Changing a minibinder against a carboxymuconolactone decarboxylase-like protein

The target, a carboxymuconolactone decarboxylase-like domain-containing protein from Actinomycetes: MAEETAAPKADAAAPRSFTLSDTTAGPVGTRGTRVFIDKQSPKAYHALVETSEAVRAVAADAGLDRVLVELINLRVSQINGCAYCLSLHTKAALRVGETTQRLGVLAAWRDTELFTSRERAALALAEVTTDPADATAQEHAYDAARQVLTDDEISAVIWVAVTINAFNRVSIMSKHPVRGIPHQ

The starting binder, 63 residues long: NEKEYYRLAQESLEKLAKKRLKAGKQTIEEIKIDVRDLADLYHVDLNDDDIDALVKEEKKKLN

Modelled complex:
């Protein structure tokens, strides 16, 4: 319903409604007093966004295509259970040419032939970056990645995974709402 | 803090569009995709006309 936009003006054109908080319309059973930490601490959130822009440049310079970056974002978001990030990055993946078939089976990527060796290495790295408690699994994923990815690609994959993990936690702890499709 | 949030979001969108335009490595359509992705990250609802206007304005400023 209420959505926010920025106007096309050159200066602080803050159009419309930029409300993420529907404190009166929060999730079922919630009083709507949830702190949105991005809104509460906007400079910290902005710094995280700037970090993600730097990571996008690292990924592009390493030669990671946009589809692969979104696969990492989505796989990490599946593991952490970030509904907002799943919604956002599903749309982003489709915009850059991903298919619903690959997205639909992503959680089971090990059991399909739909992902390239480079994509499989990146997904394995992203998983062990997200759950770092198992050092043996980390070494296996890293060793496998070295067979098919360059040092620049490995660094970029891990950085993408690190940053999406941070965004996941911001949205999960803030309870950022997933907006439905407007009345079809 | 909400006013500051949206000021920073606006600055980020403009900075992104300018940076991509200056780099010269992407088409206008690819840049619009990047702008839309960032707007989503800030929870800013921009329609296609808003994004087009933002990119066009930043391109105009570079001349």
């Amino acid at each position: 319903m209420a959505e926010e936009t920025a106007a096309p003006k050159a200066d602080a054109a803050a159009p419309r409604s930029f409300t993420l908080s529907d404190t009166t319309a929060g999730p079922v059973g919630t009083r709507g007093t949830r702190v949105f930490i991005d809104k509460q601490s906007p400079k910290a959130y902005h710094a995280l966004v700037e970090t993600s822009e730097a990571v996008r440049a690292v990924a592009a310079d390493a030669g990671l295509d946009r589809v692969l970056v979104e696969l990492i974002n989505l796989r990490v978001s599946q593991i952490n259970g970030c509904a907002y990030c799943l919604s956002l990055h599903t749309k982003a993946a489709l915009r850059v040419g991903e298919t619903t078939q690959r997205l639909g089976v992503l959680a089971a990527w090990r059991d399909t032939e739909l992902f390239t060796s480079r994509e499989r290495a990146a997904l394995a790295l992203a998983e062990v970056t997200t759950d770092p408690a198992d050092a043996t699994a980390q070494e296996h994923a890293y060793d496998a990645a070295r067979q098919v990815l360059t040092d620049d690609e490995i660094s970029a994959v891990i950085w993408v995974a690190v940053t999406i993990n941070a965004f996941n936690r911001v949205s999960i702890m803030s309870k950022h709402p997933v907006r439905g499709i407007p009345h079809q | 803090n909400e006013k500051e949030y949206y000021r920073l979001a606006q600055e980020s969108l403009e900075k992104l569009a300018k940076k991509r335009l200056k780099a010269g490595k992407q088409t206008i359509e690819e840049i619009k995709i990047d702008v839309r992705d960032l707007a989503d990250l800030y929870h800013v609802d921009l329609n296609d006309d808003d994004i087009d206007a933002l990119v066009k304005e930043e391109k105009k400023k570079l001349n």

The site was mostly helical. One stretch of the target, from Asp38 to Arg56, presented Pro42, Tyr45, His46 and Val49 among several charged residues. The binder's first helix lay along this stretch, while its second helix and the following loop also reached target Arg66, Tyr84, Leu88, Arg95, Phe167 and His176. All the structures were models, and computation alone decided whether a change strengthened binding, weakened it or left it alone. Each trial was compared with the template, the best design up to that point.

The first trial, H43R, came out ahead in the prediction. In the loop after the binder's second helix, His43 had hydrogen-bonded to target Tyr84 and rested against Tyr84 and His176. Arginine gave up that hydrogen bond but stayed against both rings, and added contact with Phe36, a hydrogen bond to His176 and a salt bridge to Asp38. Its reach and positive charge probably suited this mix of aromatic and acidic partners, despite the nearby target Lys39. H43R entered the template.

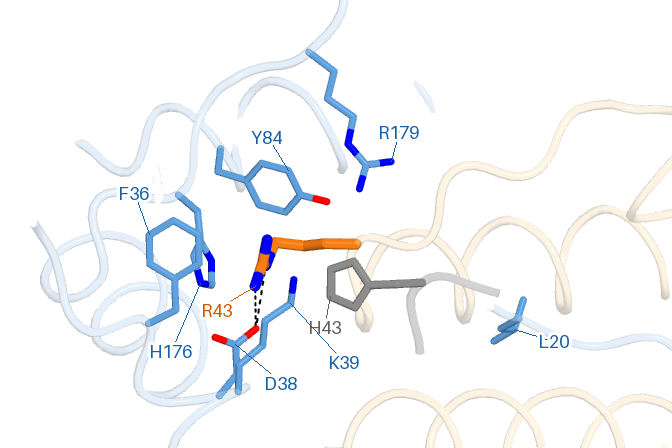
H43R, with the old side chain in gray, the new one in orange and target residues in blue, including Phe36, Asp38, Tyr84 and His176. These views use one predicted model apiece and draw its polar contacts as dashes; the text counts only contacts that most of the models share.

L13I+E58Q left the modelled interaction about the same. Leu13, in the binder's first helix, had only grazed target Leu20, and isoleucine found no lasting partner. Position 58, in the third helix, made no consistent contact as either glutamate or glutamine. The template was kept.

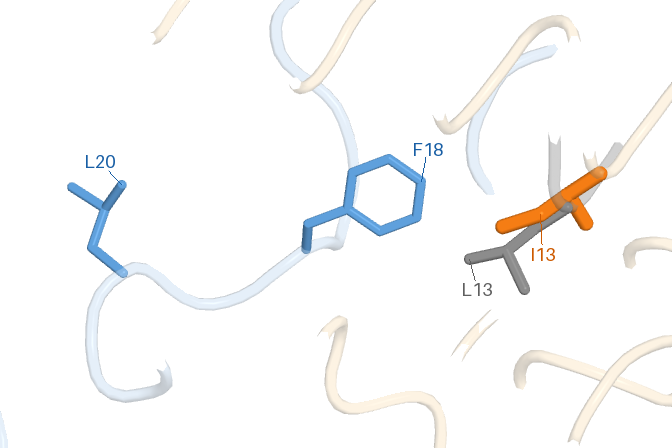
L13I, shown with target Phe18 and Leu20.

L41M scored level with the template and was not adopted. Leu41, in the binder's second helix, lay against target Phe167 and hydrogen-bonded to Tyr45 through the backbone. Methionine preserved both interactions and also reached Val49. Either hydrophobic side chain seemed to serve, and the extra contact brought no evident benefit.

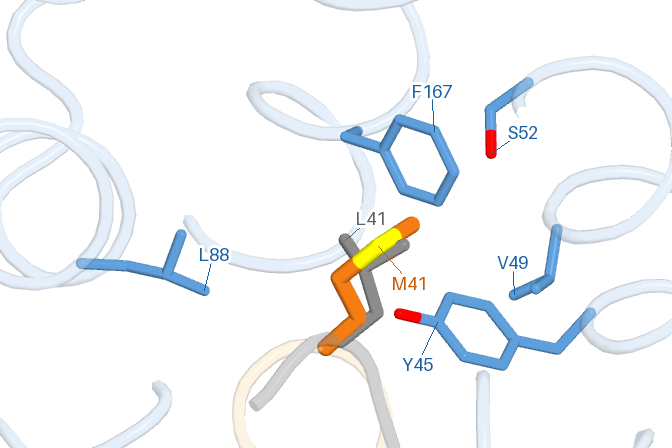
L41M among target Tyr45, Val49, Leu88 and Phe167.

L13D was expected to reduce affinity and was set aside. Where leucine had brushed target Leu20, aspartate settled against Phe18, as did binder Ala9, while binder Leu8 lost its contact with target Lys43. A carboxylate gives up favorable interactions with water when it lies beside nonpolar groups, which may explain why the new contacts did not pay.

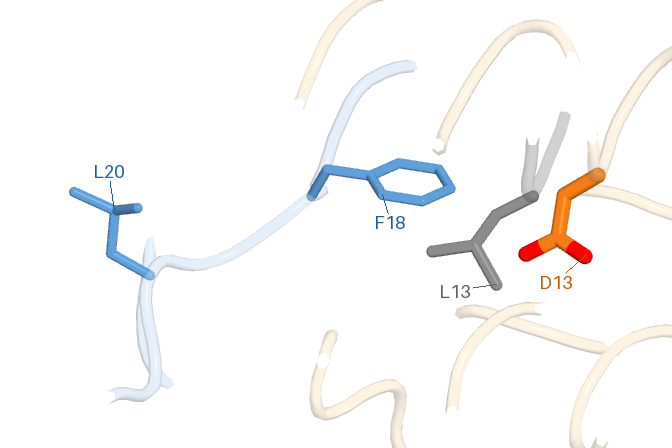
L13D beside target Phe18 and Leu20.

With A9L+L46F, the modelled interaction got weaker. Ala9, in the binder's first helix, had been just within reach of target Leu20, and the loop residue Leu46 had leaned on Phe18. Neither larger replacement held a contact. The binder shifted, bringing its Leu41 against target Val49 but taking its Tyr6 off Lys39 and its Leu8 off Lys43. The added bulk may have disturbed the fit, though neither change could be blamed individually. Both were dropped.

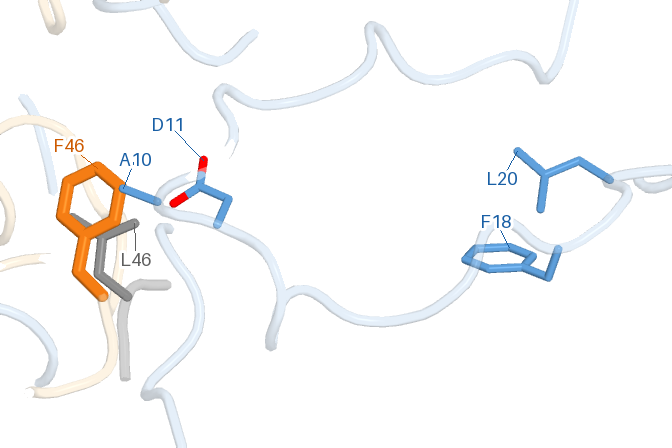
L46F, with target Ala10, Asp11, Phe18 and Leu20.

R20Q made no appreciable difference to predicted affinity. Arg20, in the binder's first helix, formed a salt bridge with target Glu53 but also sat near the positive Arg56. Glutamine engaged neither, and the binder moved somewhat. Losing an attraction and a repulsion together may have balanced out, and arginine stayed in the template.

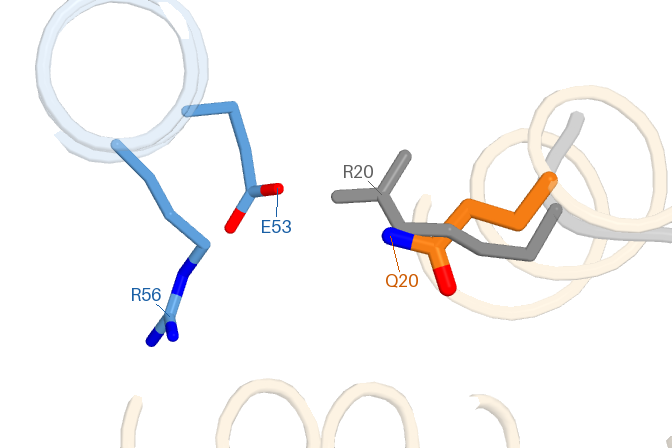
R20Q near target Glu53 and Arg56.

Y5T scored far below the template. Tyr5, near the start of the binder's first helix, hydrogen-bonded to target Asp38 and lay against Asp38, Lys39 and Pro42. Threonine made only glancing contact with these three, and neighboring binder Tyr6 lost both its packing and its hydrogen bond with Lys39. A short, branched side chain apparently could not replace a broad ring with a hydroxyl at its tip. Tyrosine was retained.

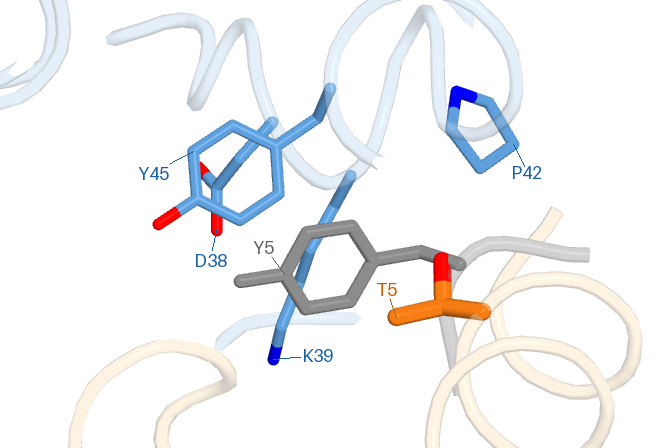
Y5T with target Asp38, Lys39, Pro42 and Tyr45.

S12N came out behind in the prediction and was discarded. Further along the same helix, Ser12 hydrogen-bonded to target His46. Asparagine still touched the histidine but no longer made that bond. The likely lesson was one of geometry, since a longer polar side chain need not put its bonding atoms where a small hydroxyl did.

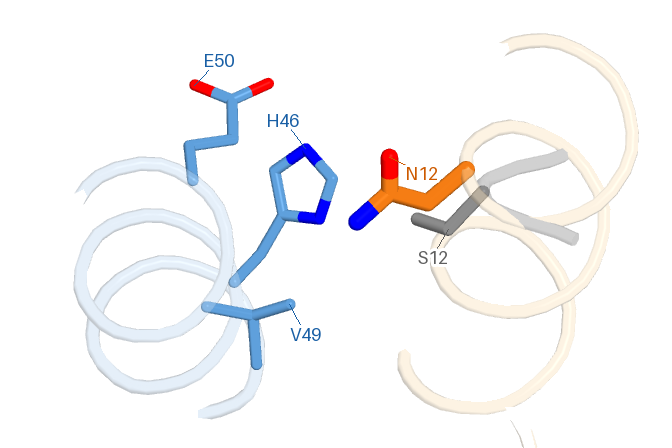
S12N beside target His46, Val49 and Glu50.

For D40L+E57S, the prediction was essentially unchanged. Asp40, in the binder's second helix, made a salt bridge to target Arg95, contact with Leu88 and a backbone hydrogen bond to Tyr84. Leucine kept all but the salt bridge. In the third helix, serine lost the faint contact of Glu57 with target Arg16. The binder shifted and its Ala9 met target Phe18. The salt bridge looked dispensable in this combination, but the pair was not carried forward.

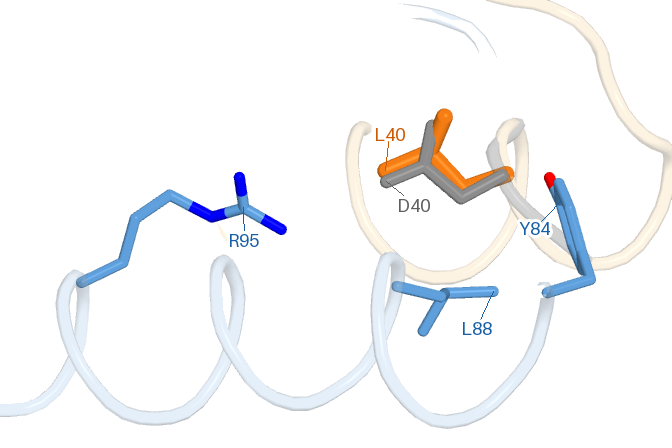
D40L with target Tyr84, Leu88 and Arg95.

D45F was neither superior nor inferior by the score, so the template stood. The binder's loop residue Asp45 had scarcely reached target Arg179, whereas phenylalanine rested against it. Aromatic rings can pair well with arginine, but this contact seemed to add little.

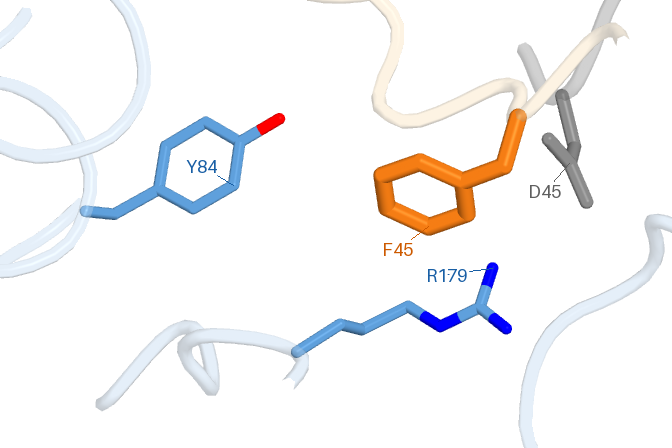
D45F near target Tyr84 and Arg179.

L13F+E57R was expected to preserve affinity and was not taken up. The marginal contacts of binder Leu13 with target Leu20 and binder Glu57 with target Arg16 disappeared, with nothing steady in their place. The binder moved and its Leu46 left target Phe18, suggesting that this loss alone did not account for the result of A9L+L46F. Position 13 had now accepted two hydrophobic replacements, each in a paired change, consistent with charge having been the trouble in L13D.

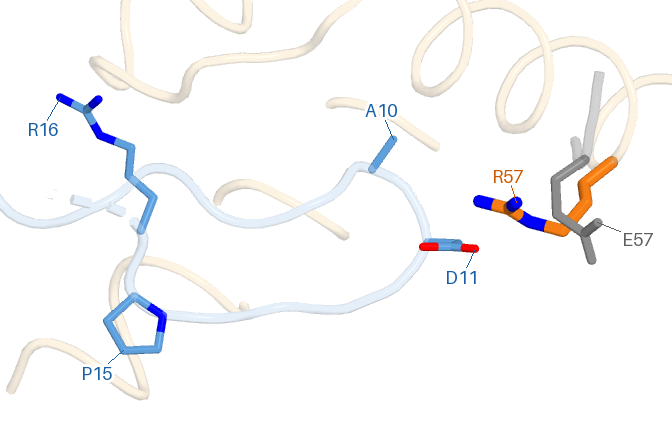
E57R, with target Ala10, Asp11, Pro15 and Arg16.

E14D also scored about even with the template. Glu14, in the binder's first helix, only skimmed target Phe18, and the shorter aspartate had no regular contact. The charge was conserved and little was lost at the interface. Glutamate stayed.

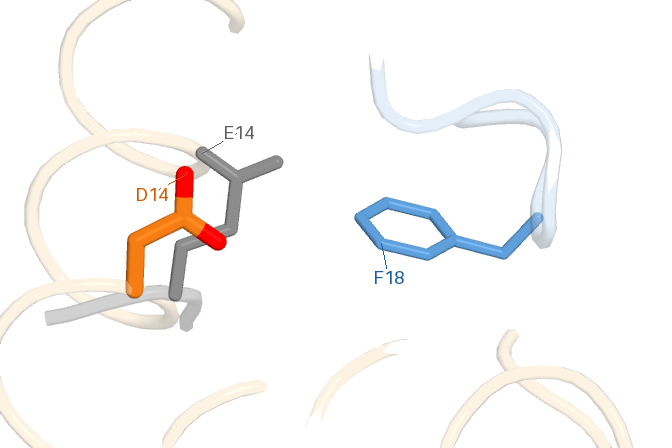
E14D near target Phe18.

Under E57Y, the modelled interaction held steady. Tyrosine exchanged the slight contact of Glu57 with target Arg16 for packing against Ala12, near the target's N terminus. With serine, arginine and tyrosine all tolerated, binder position 57 appeared to matter little, and the change was not kept.

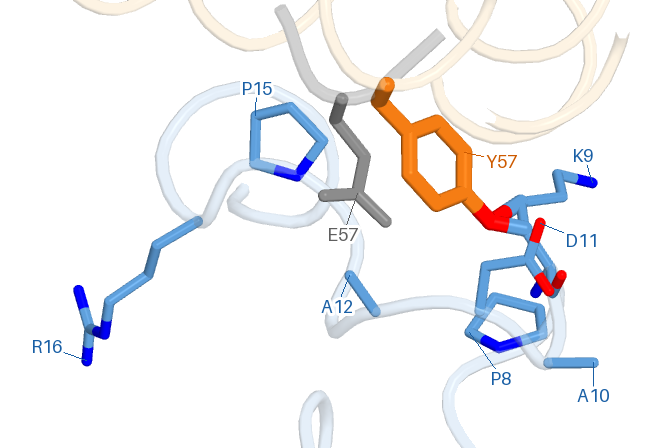
E57Y beside target residues Pro8 to Ala12, Pro15 and Arg16.

L16A+D37Y was expected to enhance affinity. Position 16, in the binder's first helix, was at the edge of contact with target Glu53 both before and after. In the second helix, Asp37 had made salt bridges to target Arg66 and Arg95 while sitting close to the negative Glu70. Tyrosine instead fitted against Arg56, Leu88, His89 and Ala92, and the binder shifted so that its Leu38 met target Glu53. Broader packing and relief of the repulsion plausibly outweighed the lost salt bridges, but neither change was tested alone, so the gain belonged to the pair. Both entered the template.

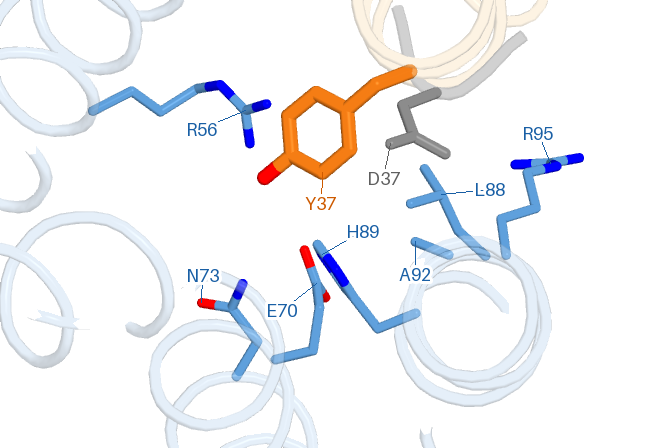
D37Y among target Arg56, Glu70, Leu88, His89, Ala92 and Arg95.

Y5Q+L54F was inferior to this new template by the score. Binder Tyr5 had hydrogen-bonded to target Asp38 and packed against Asp38, Lys39, Pro42 and Tyr45, of which glutamine kept only Pro42. The binder moved, and its Tyr6 again lost the hydrogen bond to Lys39. In the third helix, Leu54 had no stable partner and phenylalanine merely brushed target Phe18. The earlier Y5T result made the missing ring the likelier cause, though this trial could not separate the two. Neither was kept.

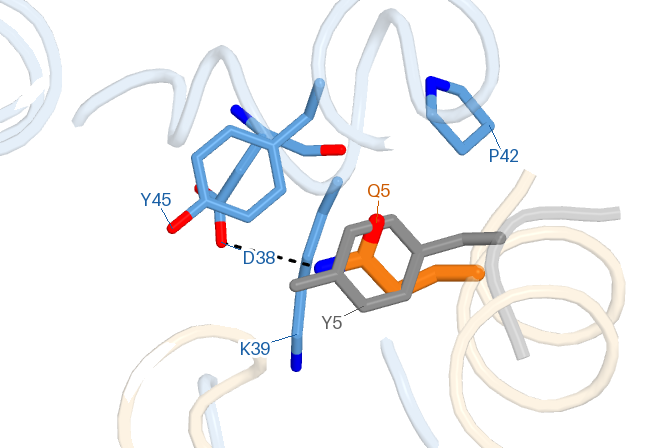
Y5Q with target Asp38, Lys39, Pro42 and Tyr45.

The best design overall carried H43R+L16A+D37Y. It scored far above the starting binder, and its interface was predicted with confidence.

Its sequence: NEKEYYRLAQESLEKAAKKRLKAGKQTIEEIKIDVRYLADLYRVDLNDDDIDALVKEEKKKLN

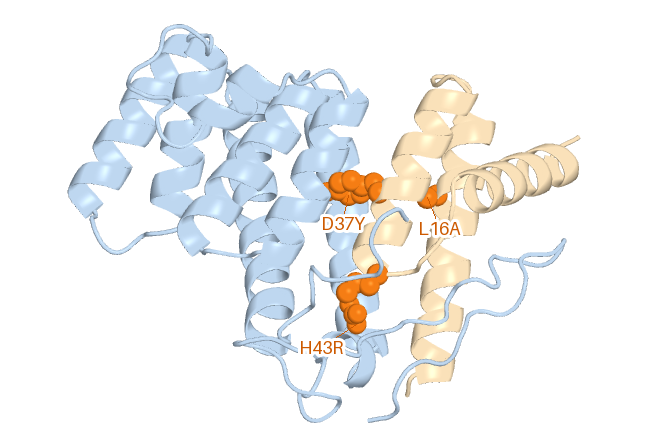
The final complex, with the target in pale blue, the binder in pale orange and the side chains changed from the start as orange spheres.

Taken together, the predictions favored a binder with tyrosine at position 5, covering target Asp38 to Tyr45, and a small hydroxyl at position 12 to bond with target His46. They favored arginine at binder position 43, reaching Asp38 and the surrounding aromatic rings, and tyrosine at 37 against Leu88, His89 and Ala92, at least alongside alanine at 16. Leucine or methionine at binder position 41 served against target Phe167. Binder Tyr6, Leu8 and Tyr42 also lined the modelled interface but were never varied.

The predictions argued against replacing the ring at binder position 5 with a smaller polar group, putting asparagine at 12 or aspartate at 13, and enlarging 9 and 46 together. The salt bridges from positions 20 and 40 appeared optional, and new contacts from 45 and 57 earned nothing noticeable.